Minibinder variants against a Fibrobacter Fur family regulator

The target was a Fur family transcriptional regulator from Fibrobacter.

Target sequence: MILDYMAENPDRIFKASGIAQSLPEVSLSTIYRNLARMEKAGVVQIVGADDNNELQYRYTGPGQCEEKMHLVCKECGKFFHLEGPALKVLQLSVQRSGFELDQQQSVLLGRCSGCSRRRHG

Starting minibinder: SEREVRRIRRRAEREARRILRRLLRATSVEEAIALLREAEYLFADTLDEVEPVDPGVSEEILRIFERLLREAGKEWREGERRDRERRRRQ

Predicted structure:
Amino acid sequence: MILDYMAENPDRIFKASGIAQSLPEVSLSTIYRNLARMEKAGVVQIVGADDNNELQYRYTGPGQCEEKMHLVCKECGKFFHLEGPALKVLQLSVQRSGFELDQQQSVLLGRCSGCSRRRHG
Amino acid sequence: SEREVRRIRRRAEREARRILRRLLRATSVEEAIALLREAEYLFADTLDEVEPVDPGVSEEILRIFERLLREAGKEWREGERRDRERRRRQ
């Protein structure tokens, strides 16, 4: 029910409070528990927080249960994903330094290629 | 029982305050989001723990946690805004 609602709007950013308003038959506590479960499973992802520190979620889909990592451009605010072979290379590189990367909780910050080209001109 | 709910609430509030104290000292938006994620997991776990004991209390507990997060996050954002303004002045 919650998942189906979010899946119908895969480009939309959700908050628990907004889901509660759209699905008044579902308690806010149920929404929080389901969002945490779905985020842990990789079906939805945290994409930010609003001014009240309410976390913002986006539907990722069941086919996105594979490993991903978030990239955020510090200049334009766009977000990207590192996944597949590129993510594997990063994991192995970090592992060689004696470190195990927490992909679900880690975010890489940088400058996207669009912003970098403008600066280097 | 009420005794079990009070024990669960006290523990969760203690853990939430620990997270919120770390949030107030966060030095980046990314660190703040990670701490908020940790707090959301604590909330979800607490609600799962309370649900079989007293489901009527779940909404009350959630409102308390939302208030604590909102106030702590507001304080952190206000601190960041003031720091950015100071940096602009050099």
């Amino acid at each position: 029910m919650i998942l189906d609602y979010m899946a119908e709007n895969p480009d939309r950013i959700f908050k628990a409070s907004g889901i509660a308003q759209s699905l008044p038959e579902v308690s806010l506590s149920t929404i929080y528990r389901n969002l945490a479960r779905m985020e842990k499973a990789g079906v939805v992802q945290i994409v930010g927080a609003d001014d009240n520190n309410e976390l913002q979620y986006r539907y990722t889909g069941p086919g996105q249960c594979e490993e991903k990592m978030h990239l955020v451009c510090k200049e334009c605010g766009k977000f990207f994903h590192l996944e597949g072979p590129a993510l594997k290379v990063l994991q192995l590189s970090v592992q060689r330094s004696g470190f195990e990367l927490d992909q679900q909780q880690s975010v890489l910050l940088g400058r996207c290629s669009g912003c970098s080209r403008r600066r280097h001109g | 029982s009420e005794r079990e709910v009070r024990r669960i609430r006290r523990r969760a509030e203690r853990e939430a305050r620990r997270i919120l104290r770390r949030l107030l000292r966060a030095t980046s938006v990314e660190e703040a989001i990670a701490l908020l994620r940790e707090a959301e997991y604590l909330f979800a776990d607490t609600l799962d723990e309370v649900e079989p004991v007293d489901p009527g209390v779940s909404e009350e507990i959630l409102r308390i946690f939302e208030r604590l997060l909102r106030e702590a996050g507001k304080e952190w954002r206000e601190g960041e805004r003031r720091d950015r303004e100071r940096r602009r002045r050099q």

All structures and changes in binding described here came from a computational model and were not observed in an experiment.

The first mutant, G73T, was predicted to bind worse than the starting design, which remained the reference. G73, on binder helix 3, had only grazed target N53, and with threonine there the complex could not be modelled reliably. A branched side chain may have been too bulky this close to the target, though there was no dependable structure to confirm it.

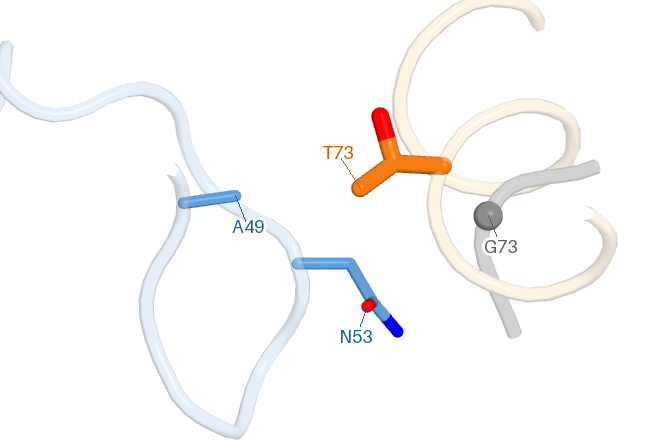
G73T near target A49 and N53, with the old residue in gray, the new one in orange and target residues in blue. In every panel, a dashed line is a polar contact in that particular model; only those that persist from model to model count as bonds in the text.

With L62V, predicted affinity rose sharply, and this mutant became the reference. On helix 3, the leucine had rested against target L28 and Y32. Valine kept both contacts and added target S29. Both side chains are hydrophobic, so the gain probably came from shape, with the shorter one fitting more closely against the target helix.

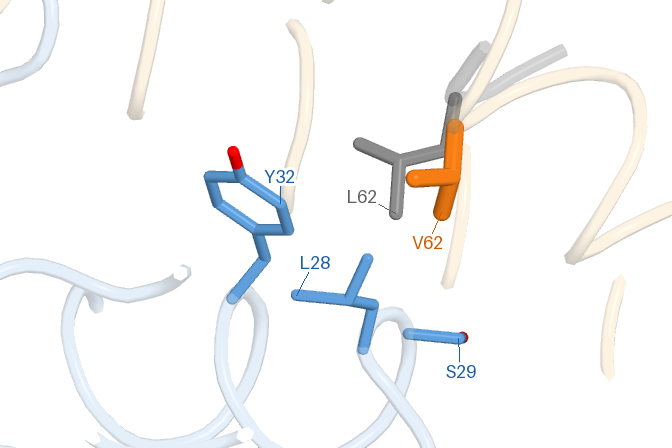
L62V beside target L28, S29 and Y32.

The double mutant I33A+S58L underperformed badly in silico and was dropped. I33, on helix 2, had lain against target G48, whereas alanine made no lasting contact. Position 58, on helix 3, only brushed target S29 as either serine or leucine. The binder also shifted: its L36, R37 and E40 lost their packing with target N53, I46 and Y32, respectively. E40 gained a hydrogen bond to target Y57 but came near the like charge of target E39. Loss of the isoleucine was a plausible cause, although the two swaps were not separated.

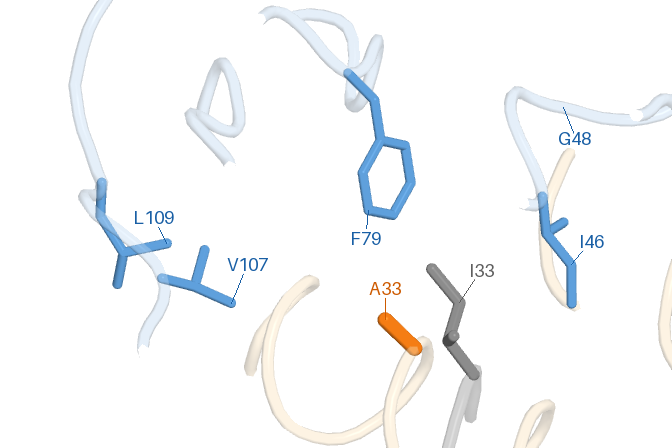
I33A with target I46, G48, F79, V107 and L109.

Computed binding went down with L69E, so the reference stood. On helix 3, L69 had both packed against target N53 and formed a backbone hydrogen bond with it. Glutamate kept only the hydrogen bond. New hydrogen bonds from binder E59 to target S29 apparently did not make up for the lost side-chain contact.

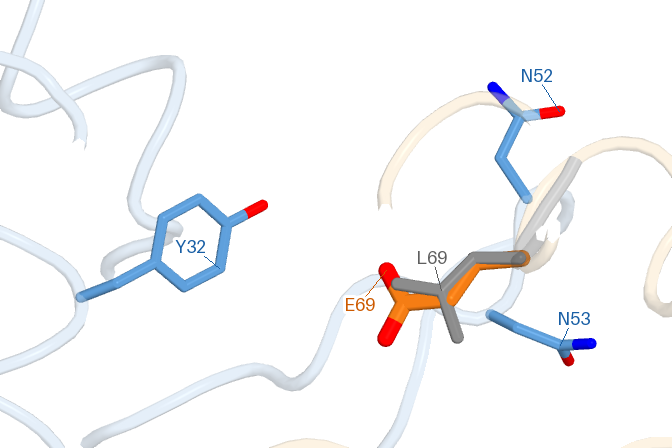
L69E near target Y32, N52 and N53.

F43L outperformed the reference in silico and was carried forward alongside L62V. This helix 2 position touched target Y32 before and after the swap, and nearby binder E40 gained a hydrogen bond to target Y57. The smaller leucine may have kept a hydrophobic contact with the tyrosine ring while giving its neighbours room to settle.

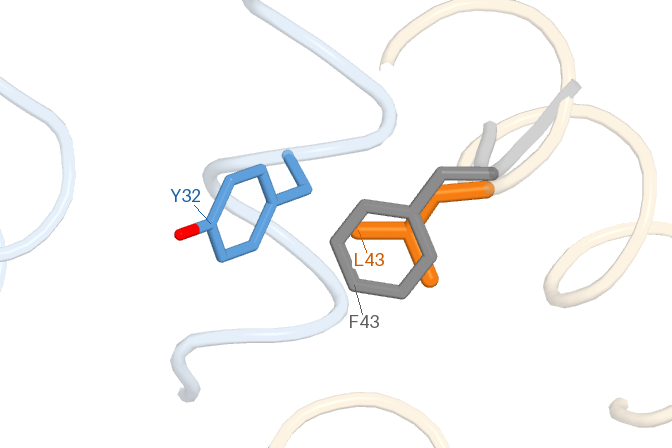
F43L next to target Y32.

Predicted binding was essentially unchanged by E51N, which was not kept. In this comparison, glutamate and asparagine on helix 2 both made only glancing contact with target R33, which may be why removing the negative charge mattered little.

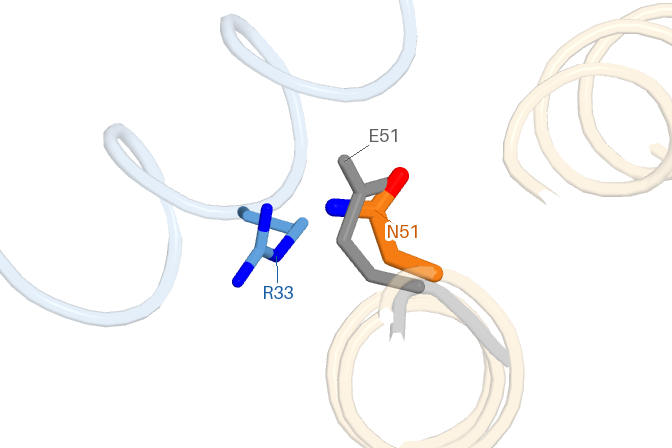
E51N near target R33, with the old binder laid onto the new pose.

L47Y made predicted binding much weaker and was discarded. The helix 2 leucine had nestled against target S29 and R33, while the tyrosine mutant yielded no trustworthy placement on the target. A long, rigid aromatic side chain probably could not fit the space that leucine had filled.

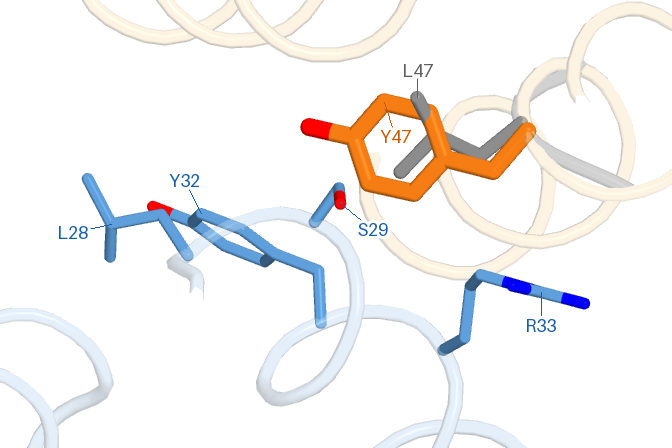
L47Y laid onto the earlier design's pose, with target L28, S29, Y32 and R33.

For L69H, predicted affinity fell, and leucine stayed. Histidine still leaned on target N53 but lacked the backbone hydrogen bond to it. Binder E40 also lost its hydrogen bond to target Y57, and binder R70 came away from target N52. The ring seemed to preserve local contact at the expense of the surrounding fit.

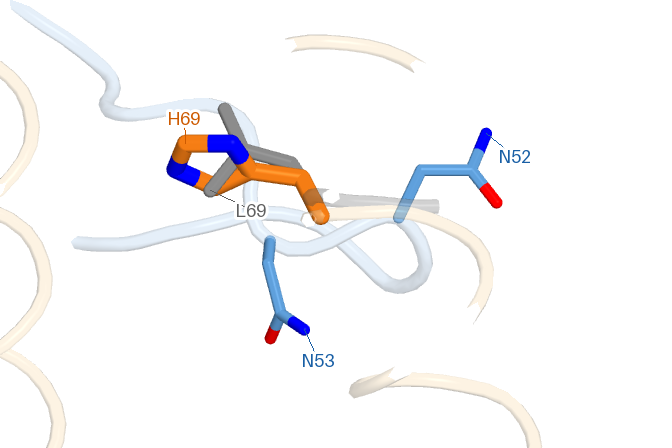
L69H beside target N52 and N53.

L36N+E40M, both on helix 2, was predicted to bind worse and was set aside. L36 had packed against target N53 and L55; asparagine stayed against L55 and hydrogen bonded to N53. At position 40, methionine touched target A36, L55 and Y57, giving up the glutamate's contact with Y32 and its hydrogen bond to Y57. Binder Y41 also lost contact with target A36. A polar residue beside the hydrophobic L55 may have been costly, but this mutant could not assign the loss to either swap.

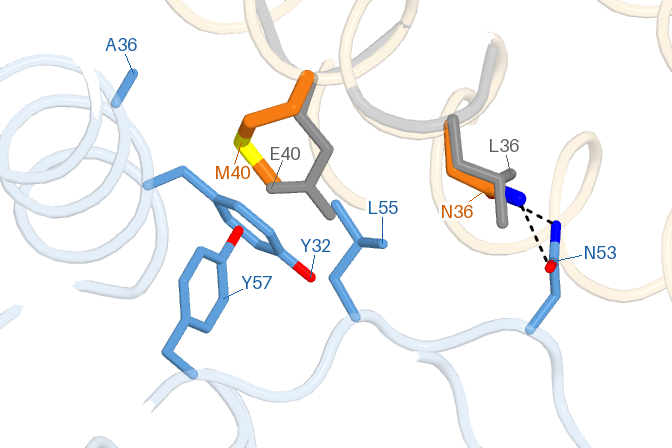
L36N+E40M with target Y32, A36, N53, L55 and Y57, the old binder laid onto the new pose.

Computed binding went up with L69R, which joined L62V and F43L in the reference. Arginine lost the leucine's backbone hydrogen bond to target N53 but still lay along that residue, and it also reached target E54 and hydrogen bonded to target Y32. Its long, flexible chain and positive tip, near an acidic residue, probably suited this site in a way that leucine, glutamate and histidine did not.

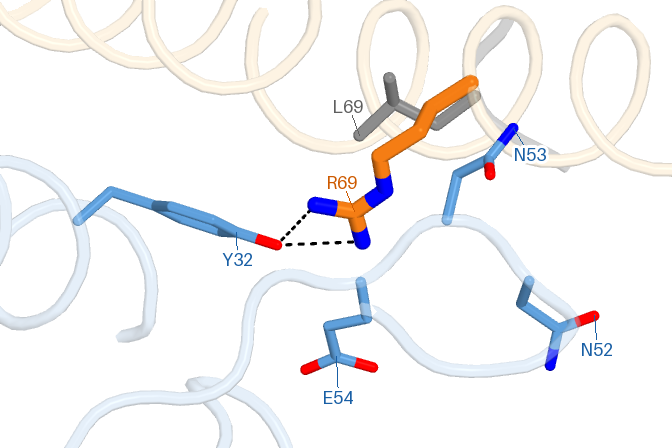
L69R among target Y32, N52, N53 and E54, with the old binder superimposed on the new pose.

Y41K left predicted affinity about where it was and was not adopted. The helix 2 tyrosine had touched target A36 and hydrogen bonded to target E39, whereas lysine found no steady partner. Elsewhere, binder V29 met target K74 and binder E59 hydrogen bonded to target S27. Either these gains offset the loss, or the tyrosine had contributed little.

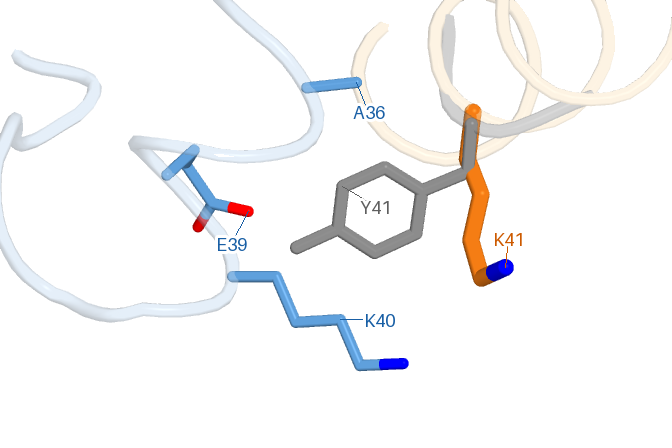
Y41K near target A36, E39 and K40.

The R84Q mutant performed on a par with the reference in silico, and arginine was retained. Late in helix 3, R84 had sat near the like charge of target R119, while glutamine made no consistent contact. Any relief from repulsion may have been cancelled as binder E66, R70 and R77 lost their packing with target Y32, N52 and D51, respectively.

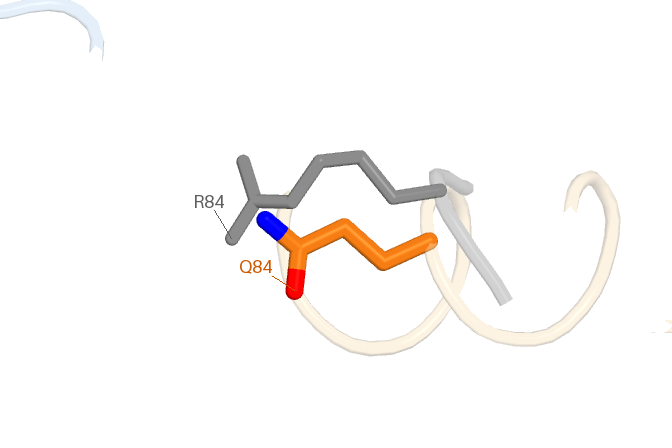
R84Q with the old binder laid onto the new pose and no target residue close enough to be drawn.

Computed binding held steady with E40L, so the reference did not change. Glutamate had contacted target Y32 and L55 and hydrogen bonded to Y57; leucine instead lay against target A36, L55 and Y57. Binder R69 moved its hydrogen bond from target Y32 to the backbone of N52, while binder Y41 and E66 lost their packing with target A36 and Y32. Hydrophobic contact thus seemed a fair trade at position 40, hinting that L36N had been the costlier half of L36N+E40M, though leucine is an imperfect stand-in for methionine.

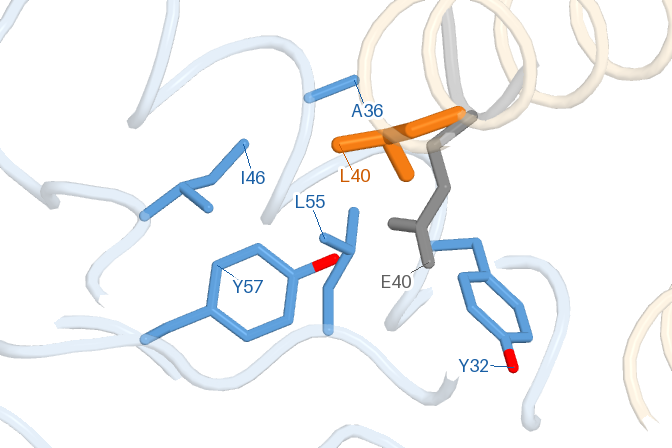
E40L with target Y32, A36, I46, L55 and Y57.

V29E made no appreciable difference to predicted binding and was left out. Neither valine nor glutamate at this helix 2 position held a stable contact with the target, consistent with a site at the margin of the interface. Binder R70 lost contact with target N52 at no evident cost.

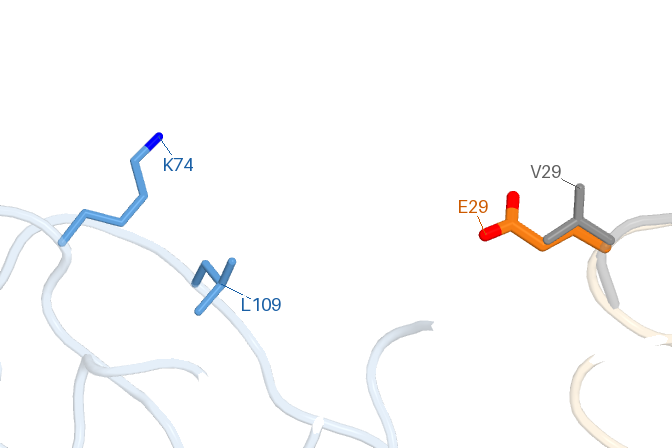
V29E near target K74 and L109.

S58L+G73A was predicted to bind better, and both helix 3 swaps entered the reference. Where glycine had skimmed target N53, alanine packed against target N52. L58 remained peripheral, adding a faint contact with target R33 to the one serine had made with S29. Binder E59 gained a hydrogen bond to target S27, and binder R77 lost its packing with target D51. A methyl group may have fitted where threonine had not, and both new residues favor a helix more than those they replaced, but neither swap was tested alone. The result also made I33A the likelier source of the loss in I33A+S58L.

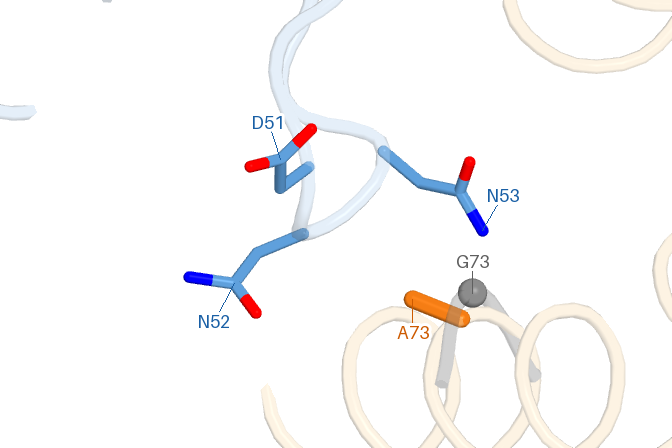
G73A beside target D51, N52 and N53.

With I33Q, predicted affinity stayed level, and isoleucine was kept. I33 had covered target G48 and A49; glutamine remained against G48 and hydrogen bonded to its backbone. Binder E51 exchanged its salt bridge with target R33 for simple packing. Taken with the earlier alanine mutant, this suggested that reaching the target strand mattered more than being hydrophobic.

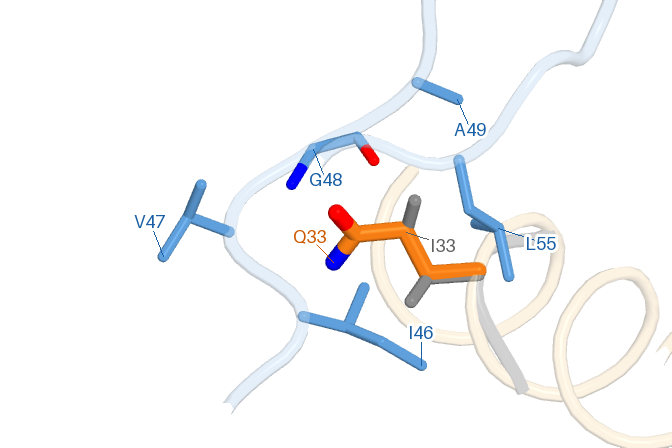
I33Q with target I46, V47, G48, A49 and L55.

The best design overall was F43L+S58L+L62V+L69R+G73A. Its predicted binding was far stronger than that of the starting design, and its interface was modelled with confidence.

Final sequence: SEREVRRIRRRAEREARRILRRLLRATSVEEAIALLREAEYLLADTLDEVEPVDPGVLEEIVRIFERLRREAAKEWREGERRDRERRRRQ

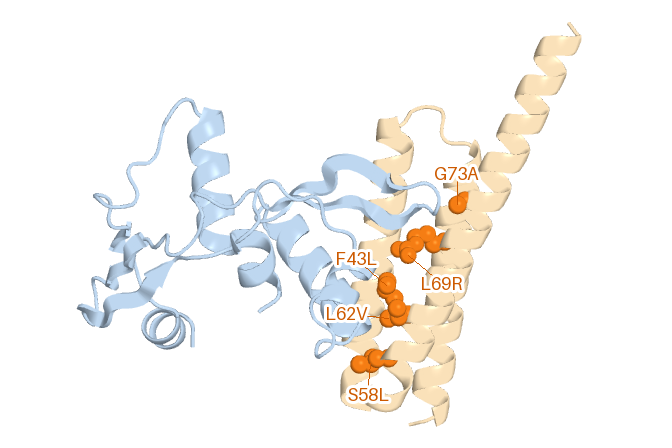
The whole final complex, with the target in pale blue, the binder in pale orange and the side chains that differ from the start as orange spheres.

Overall, the predictions favored compact hydrophobic side chains against the target helix bearing L28, S29, Y32 and R33: valine at binder position 62 and leucine at 43 and 47, with A44 alongside. In the final model, salt bridges bordered this patch, from binder D48 to target R33 and R37, binder E51 to target R33, and binder R37 to target E39. Of those three binder residues, only E51 was varied, and its charge appeared dispensable.

Along the target strands and loop from G48 to Y57, the predictions favored arginine at binder position 69, a side chain long enough to reach the strand at 33 and, less certainly, leucine at 36. Position 73 appeared to need a small residue, with alanine doing best in combination with L58. Binder positions 29, 40, 41 and 84 each tolerated a change of chemistry. The choices to avoid were aromatic bulk at 43 or 47, the longer leucine at 62, threonine at 73, glutamate or histidine at 69 and, on the evidence of double mutants only, alanine at 33 and asparagine at 36.